The target, a bacterial DUF1016 N-terminal domain-containing protein: MNSDHQSTHYETLLSEISKQILQSRYRAARLVNRELLLLYFAVGKRLSEKVAAEKWGTKVLEQLSADLQKQLPGLRGFSHRNLKNMRQFAEEYDQLIGQSSTAQLQTCCLTRKR

The starting design, an 88-residue minibinder: DLIERFHEEFDRIAENFNKGARLALAEGSPEEKRRALNRVKENLLRDMRELREKYRRLGMLSEEDVEDLNFTEGVYLAAYEFLMAMVQ

Computed backbone of the complex, before any changes:
Amino acid sequence: MNSDHQSTHYETLLSEISKQILQSRYRAARLVNRELLLLYFAVGKRLSEKVAAEKWGTKVLEQLSADLQKQLPGLRGFSHRNLKNMRQFAEEYDQLIGQSSTAQLQTCCLTRKR
Amino acid sequence: DLIERFHEEFDRIAENFNKGARLALAEGSPEEKRRALNRVKENLLRDMRELREKYRRLGMLSEEDVEDLNFTEGVYLAAYEFLMAMVQ
């Protein structure tokens, strides 16, 4: 057995395994993104309700962001500016798709073909 | 104020997606709507890349900012898929 043939088999295997890893990471990232969409929308809806009812401003969102990160060490994506964006997102999507419920959004994001 | 400009540019990308999606879904055949939505997605990806590159060169992207961008981009990519599934 010569080293050129062993090298070729090794490189083919390396390529095949690398492709499988990347494909798995891609699928996992898409599933995570769907869950983040549902969370983003749900949090945004709750913030929209509270801002309207209690006239929350920027300072309250800063406090909420800090408190969330304190209670959930390692939490990412929940800066006060992202909380503001979550609220805006939820308000825009209610108008964009009519009287959609969180359940309808959930169903669409969680079904494989839909 | 570069920090405020960063956040304004970030917010504008989100607003452009929402506006573009609304316009894409307003009228047209299902195929025309799908093409318009795909263009909205491509604009989002391009704008996010340009935002990251601009502020990375300026040394303005904190780890938190990068994670916020990645989180939000993922959300909007999922929103694109949701909207595509609803086109009729």

The site was a largely helical surface with a hydrophobic center (target L36, L37, Y40, M86, F89 and Y93) and a charged rim (target R30, R34, R76, R81 and E92). The binder laid helix 3 across it, with helix 1 adding contacts alongside. No binder here was made or tested; all structures and outcomes are computed predictions.

## Round 1: N18→L

Binder N18, on helix 1, rested against target E92. When introduced into the starting design, N18→L was predicted to improve binding, and this became the working design. The leucine kept that contact and reached target F89, while binder F82 picked up target Y93. A nonpolar side chain probably suited the edge of this aromatic patch better than an amide.

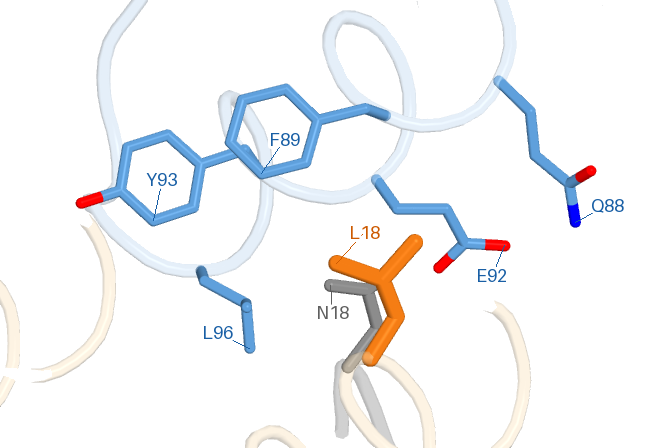
N18→L near target F89, E92 and Y93, with the old side chain gray, the new one orange and target residues blue. Dashes in these pictures mark polar contacts in a single prediction; the description keeps to bonds found in a majority of the models.

## Round 2: D11→N and A79→K

Binder D11 formed a salt bridge with target K84 and a hydrogen bond with target N85; A79, on helix 3, sat against target F89 and Y93. The double variant was predicted to be far less able to bind and was dropped. No reliable pose emerged. Losing a salt bridge or pushing a charge among aromatic rings could each have been responsible.

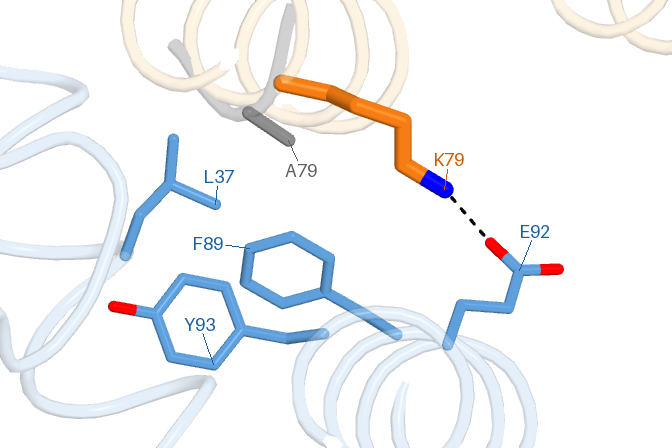
A79→K with target L37, F89, E92 and Y93.

## Round 3: F10→Y and F82→Y

Binder F10 grazed target N82, and F82 lay against target Y93, I97, Q104, L105 and C108. The predicted affinity with both tyrosines roughly equaled that of the working design, which was retained. Y10 hydrogen-bonded to target N82, while Y82 traded some neighbors for target R34, L37 and C109. The new hydrogen bond brought no evident net benefit.

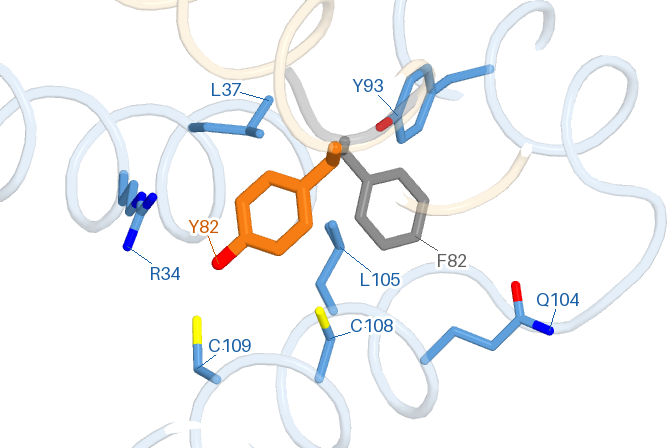
F82→Y among target R34, L37, Y93, L105 and C108.

## Round 4: R22→Y and L25→M

On helix 1, binder R22 paired with target E92 and leaned on target L96, which L25 only brushed. Together, the mutations were predicted to impair binding and were discarded. Y22 still met target L96, but M25 found no lasting partner and D11 lost its hydrogen bond to target N85. Removing the arginine's salt bridge may have contributed.

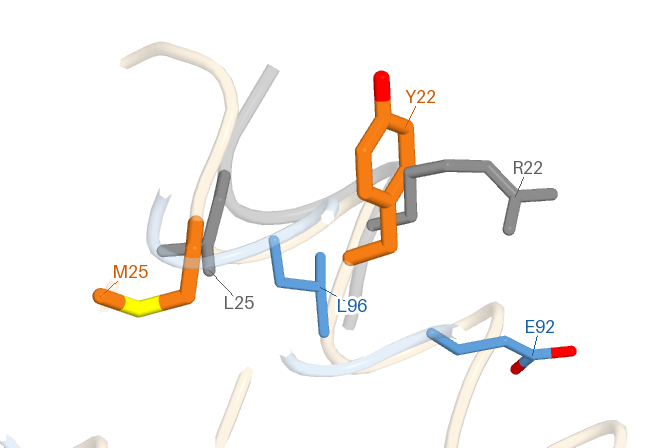
R22→Y and L25→M beside target E92 and L96.

## Round 5: V75→Y

Binder V75, midway along helix 3, nestled against target L36, L37 and Y40. The V75→Y variant was expected to be much less able to bind, so valine stayed. The ring reached target M86 and F89 but left L36, and binder A78 lost its contact with target L37. Despite new polar contacts on helix 1, tyrosine was probably too bulky for helix 3 to seat well.

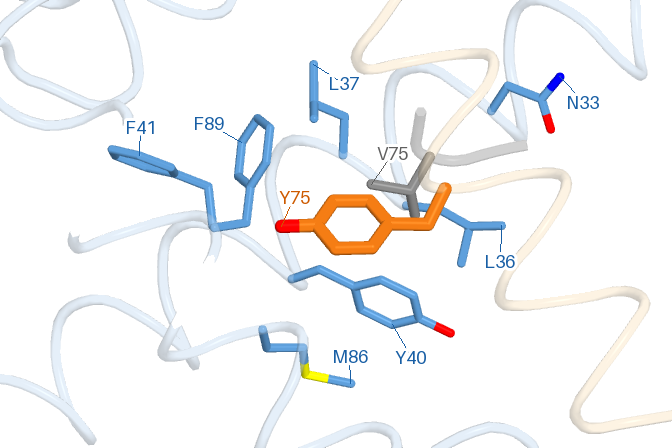
V75→Y among target L36, L37, Y40, M86 and F89.

## Round 6: A78→G and M86→R

Binder A78 touched target N33 and L37, and binder M86, near the end of helix 3, touched target I97. The computed affinity of this pair exceeded that of the working design, and both were carried forward. G78 only skimmed the target, R86 hydrogen-bonded to target Q104, and F82 let go of target C108. Either the polar contact or relief of crowding at 78 could explain the gain.

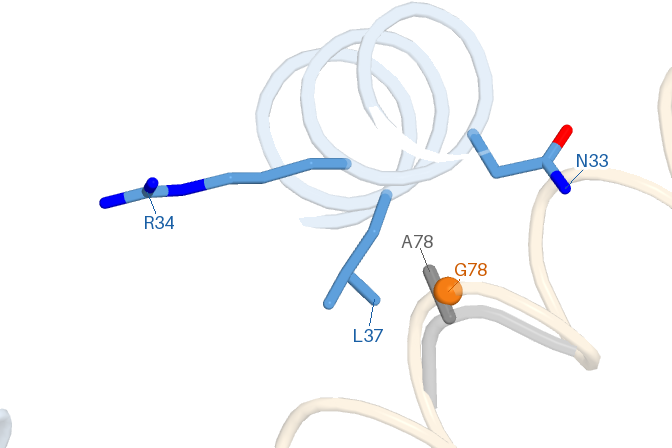
A78→G facing target N33, R34 and L37.

## Round 7: Y76→A and R86→Q

Binder Y76 lay against target F89, while R86 had its hydrogen bond to target Q104. In the model, these mutations severely impaired binding, and neither was kept. A76 had no stable contact, Q86 scarcely reached target Q104, and L18 lost target E92. Stripping a large side chain from the hydrophobic center was a plausible cost, though the hydrogen bond went too.

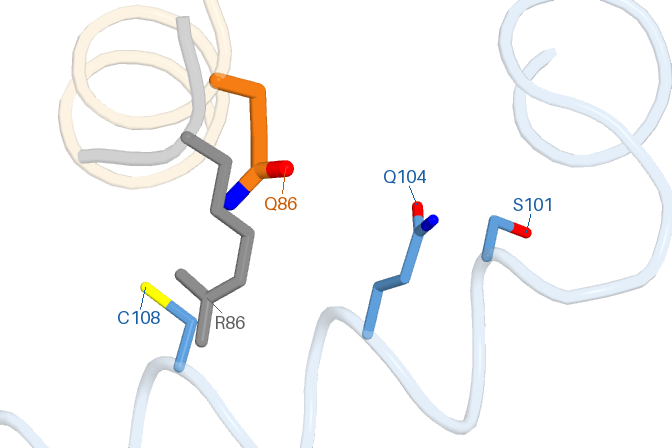
R86→Q near target S101, Q104 and C108.

## Round 8: R22→N and L25→F

By now binder R22 only brushed target E92, Q95 and L96, and L25 still grazed target L96. This variant was predicted to be less able to bind and was set aside. N22 made no lasting contact, and F25 gained nothing over leucine. Binder A79 and L83 both lost packing against target Y93, suggesting that changes at the edge had unsettled the center.

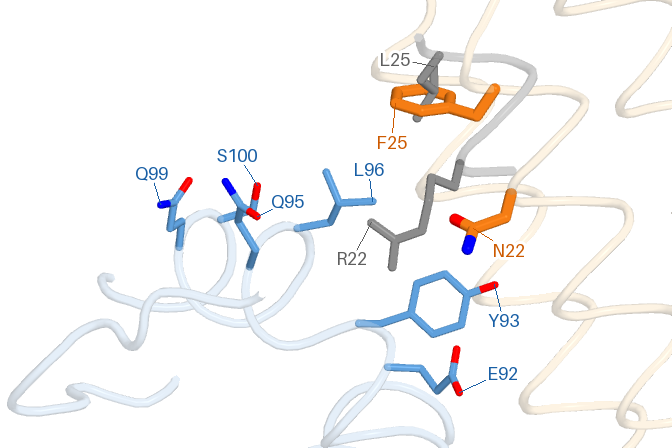
R22→N and L25→F near target E92, Y93, Q95 and L96.

## Round 9: D11→A and V75→A

Binder D11 now formed a salt bridge with target R81 and a hydrogen bond with target N85; V75 contacted target L36, L37, Y40 and F89. The predicted affinity with two alanines surpassed that of the working design, and both were adopted. A11 had no steady partner, and A75 kept only target L36 and Y40. However, binder L18 gained target Y93, F71 gained target L39, and D68 added a backbone hydrogen bond with target N82. Smaller side chains may have let the helices settle closer, though neither mutation can take sole credit.

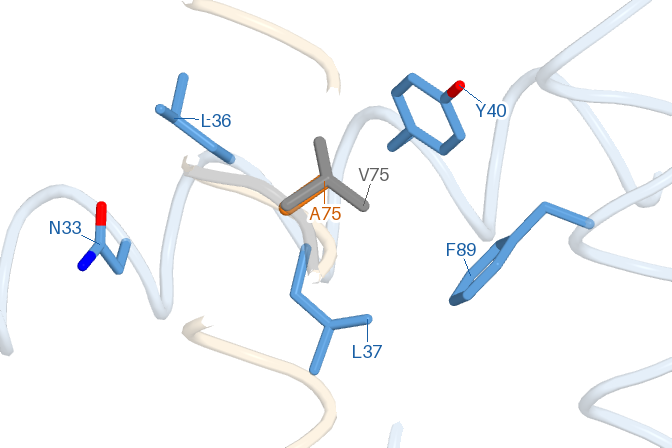
V75→A among target L36, L37, Y40 and F89.

## Round 10: L25→K and A75→L

Binder L25 lightly touched target L96, and A75 sat against target L36 and Y40. Introducing both mutations was predicted to weaken binding sharply, and they were rejected. The pose shifted: K25 rested on target L96, L75 held only target Y40, and F71 lost target L36. As with tyrosine, extra bulk at 75 was the likely problem, although the lysine may have contributed.

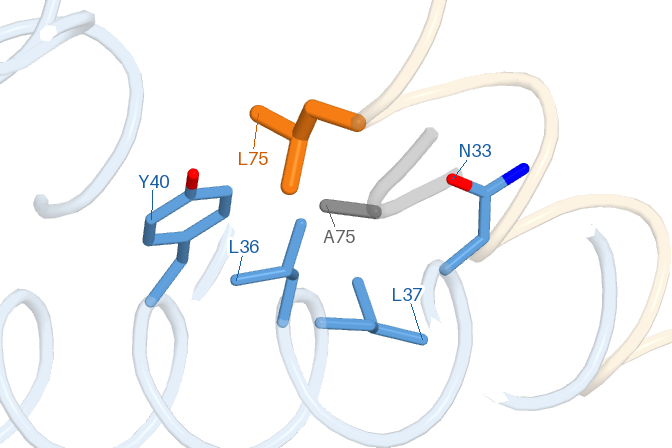
A75→L with target N33, L36, L37 and Y40.

## Round 11: G78→S and R86→F

Binder G78 skimmed target N33, R34 and L37, while R86 now hardly reached target Q104. The variant was expected to be far less able to bind and was not kept. S78 pressed against target N33 and L37, and F86 found target C108, but binder L18, E64 and D68 each lost a contact. Serine may have propped helix 3 away from the surface; its effect was not separable from the phenylalanine's.

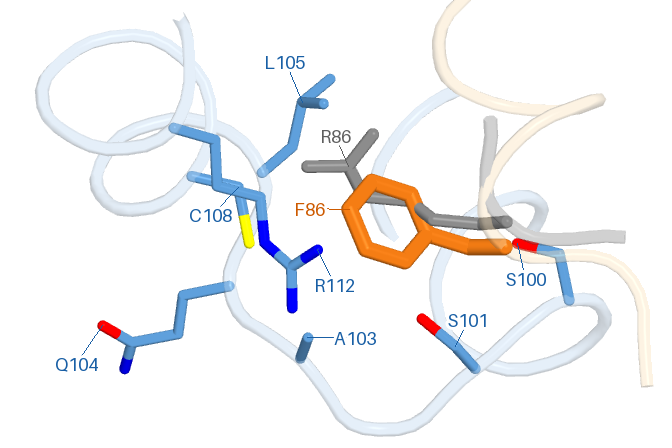
R86→F near target Q104, L105 and C108.

## Round 12: A79→M and R86→Q

Binder A79 met target F89 and Y93, with a backbone hydrogen bond to the latter, and R86 grazed target Q104. The modelled affinity about matched that of the working design, which stood. M79 additionally reached target L37 and I97, Q86 had no steady contact, and binder L18, A75 and Y76 each lost a neighbor. A flexible hydrophobic chain apparently fit at 79, with gains and losses perhaps canceling.

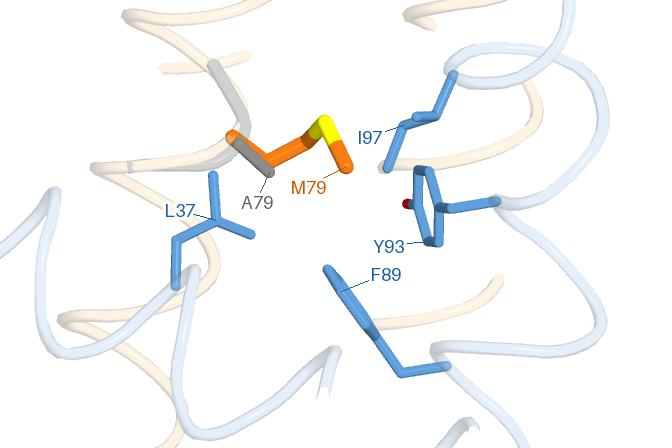
A79→M among target L37, F89, Y93 and I97.

## Round 13: Y76→L

Binder Y76 lay against target Y40 and F89. On its own, Y76→L had essentially no predicted effect on binding, and tyrosine stayed. Leucine kept target F89 but gave up Y40. This suggested that covering the phenylalanine mattered more than having a ring or hydroxyl here.

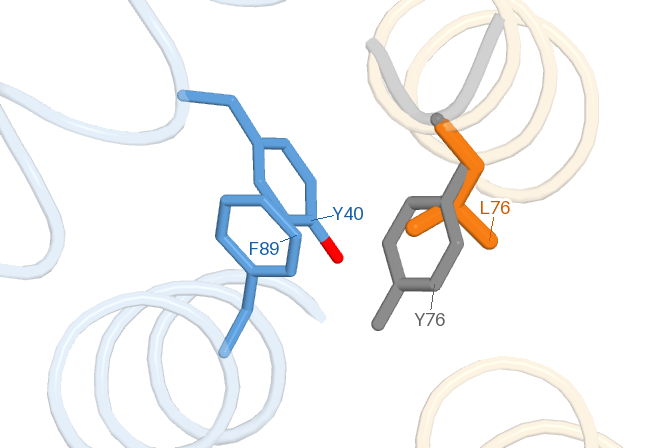
Y76→L beside target Y40 and F89.

## Round 14: A79→K

Binder A79, tucked against target F89 and Y93, was this time changed alone. The A79→K variant was predicted to be much less able to bind and was dropped. Lysine still touched both rings, but the backbone hydrogen bond disappeared, and binder L18 and L83 lost target Y93. Since methionine had been tolerated, burying a charge was a likelier cause than length.

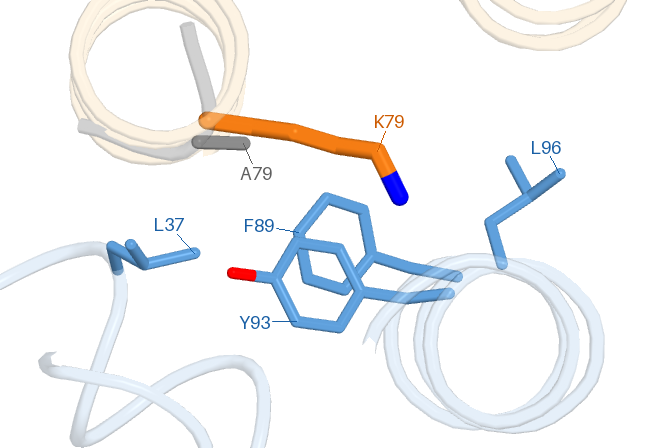
A79→K among target L37, F89, Y93 and L96.

## Round 15: E64→L

Binder E64, early in helix 3, touched S79 in a target loop. The computed affinity with E64→L was about level with that of the working design, so it was not adopted. Leucine found no stable partner, and a few contacts changed elsewhere. This peripheral position probably offered little for a hydrophobic side chain to cover.

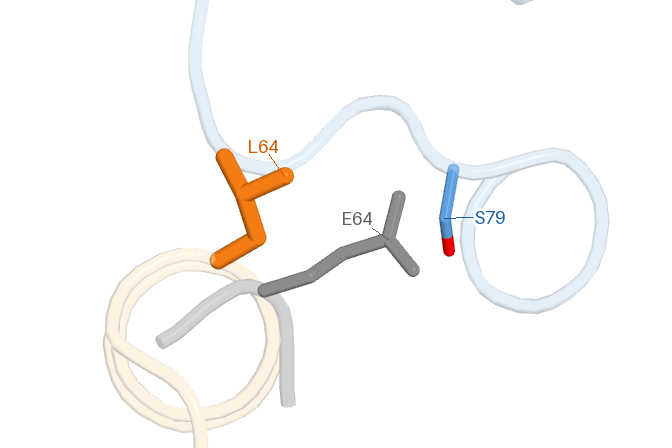
E64→L beside target S79.

## Round 16: Y76→D

Binder Y76 covered target Y40 and F89. Putting aspartate there was predicted to impair binding greatly, and the working design was unchanged. The binder took a different pose, with D76 just brushing target R34. A short carboxylate is costly to strip of water, which probably made the original aromatic setting unfavorable.

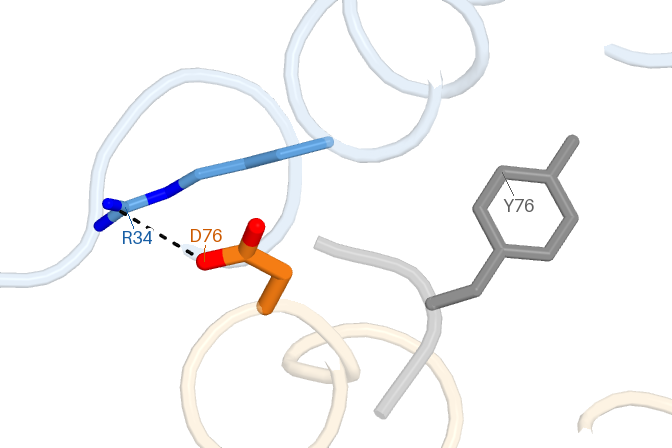
Y76→D and target R34, with the old binder laid onto the new pose.

## Round 17: E64→R and A75→Y

Binder E64 contacted target S79, and A75 fitted against target L36 and Y40. This variant was expected to be far less able to bind and was discarded. Without a trustworthy pose, there were no contacts to interpret. Tyrosine at 75 was the stronger suspect, given its effect alone in round 5.

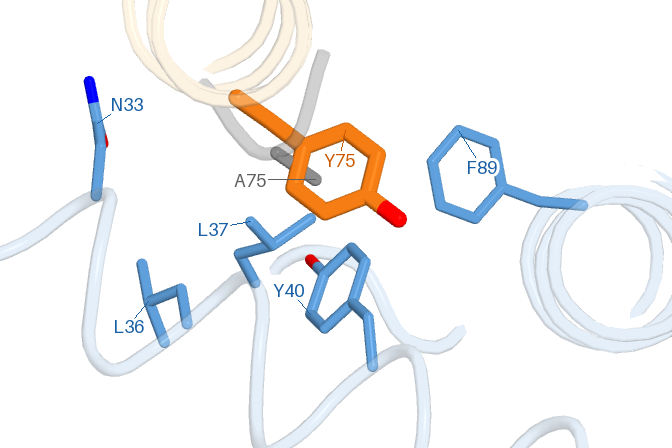
A75→Y with target L36, L37, Y40 and F89.

## Round 18: A75→V and F82→S

Binder A75 touched target L36 and Y40, while F82 covered target I97 and L105. The pair's predicted affinity trailed that of the working design, and neither was kept. V75 regained target L37 and F89, and S82 swapped hydrophobic packing for a hydrogen bond to target Y93. Binder D68 and T72 each lost a hydrogen bond. The missing ring, renewed crowding at 75, or both could have been responsible.

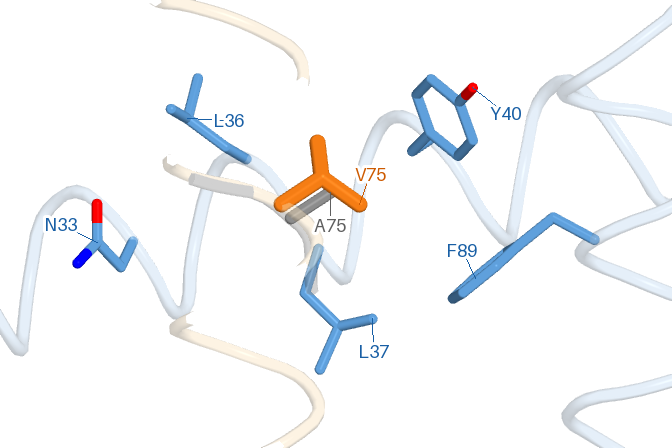
A75→V among target L36, L37, Y40 and F89.

## What the target wants

The best design carried D11→A, N18→L, V75→A, A78→G and M86→R. It had a confidently modelled interface and was predicted to bind far better than the start.

Its sequence: DLIERFHEEFARIAENFLKGARLALAEGSPEEKRRALNRVKENLLRDMRELREKYRRLGMLSEEDVEDLNFTEGAYLGAYEFLMARVQ

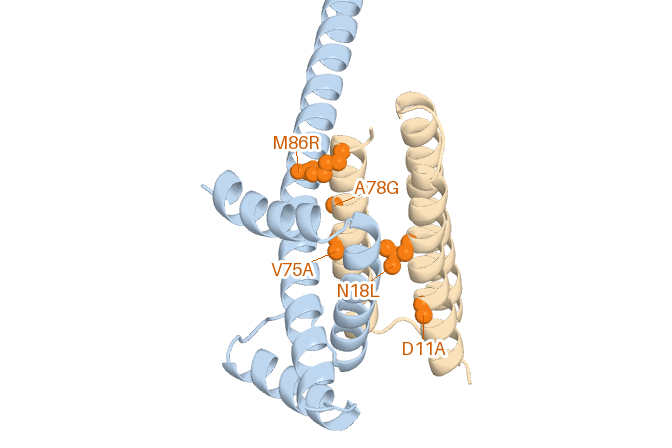
The final complex, with the target pale blue, the binder pale orange and side chains that differ from the start as orange spheres.

The predictions favor a closely seated helix 3 with a hydrophobic face. Binder F71 spanned target L36, L39, Y40, G77, F78 and M86, while F82 and L83 covered target Y93, L96, I97 and L105. Around them, D68 and T72 supplied hydrogen bonds and E81 paired with target R30. Of these binder positions only 82 was varied, so the others' importance is inferred from structure.

On the binder, the predictions favor leucine at 18, a sizable hydrophobic residue such as tyrosine or leucine at 76, and alanine or methionine at 79. With less certainty, because the mutations came in pairs, they favor alanine at 75, glycine at 78 and an aromatic ring at 82. Alanine at 11 and arginines at 22 and 86 belonged to the best design, but their separate contributions remained unresolved.

They argue against bulk at 75 and against charge facing the target's aromatic patch, whether aspartate at 76 or lysine at 79. Extra contacts at one position often came with losses elsewhere, so the favored side chain appears to be the one that lets both helices sit snugly.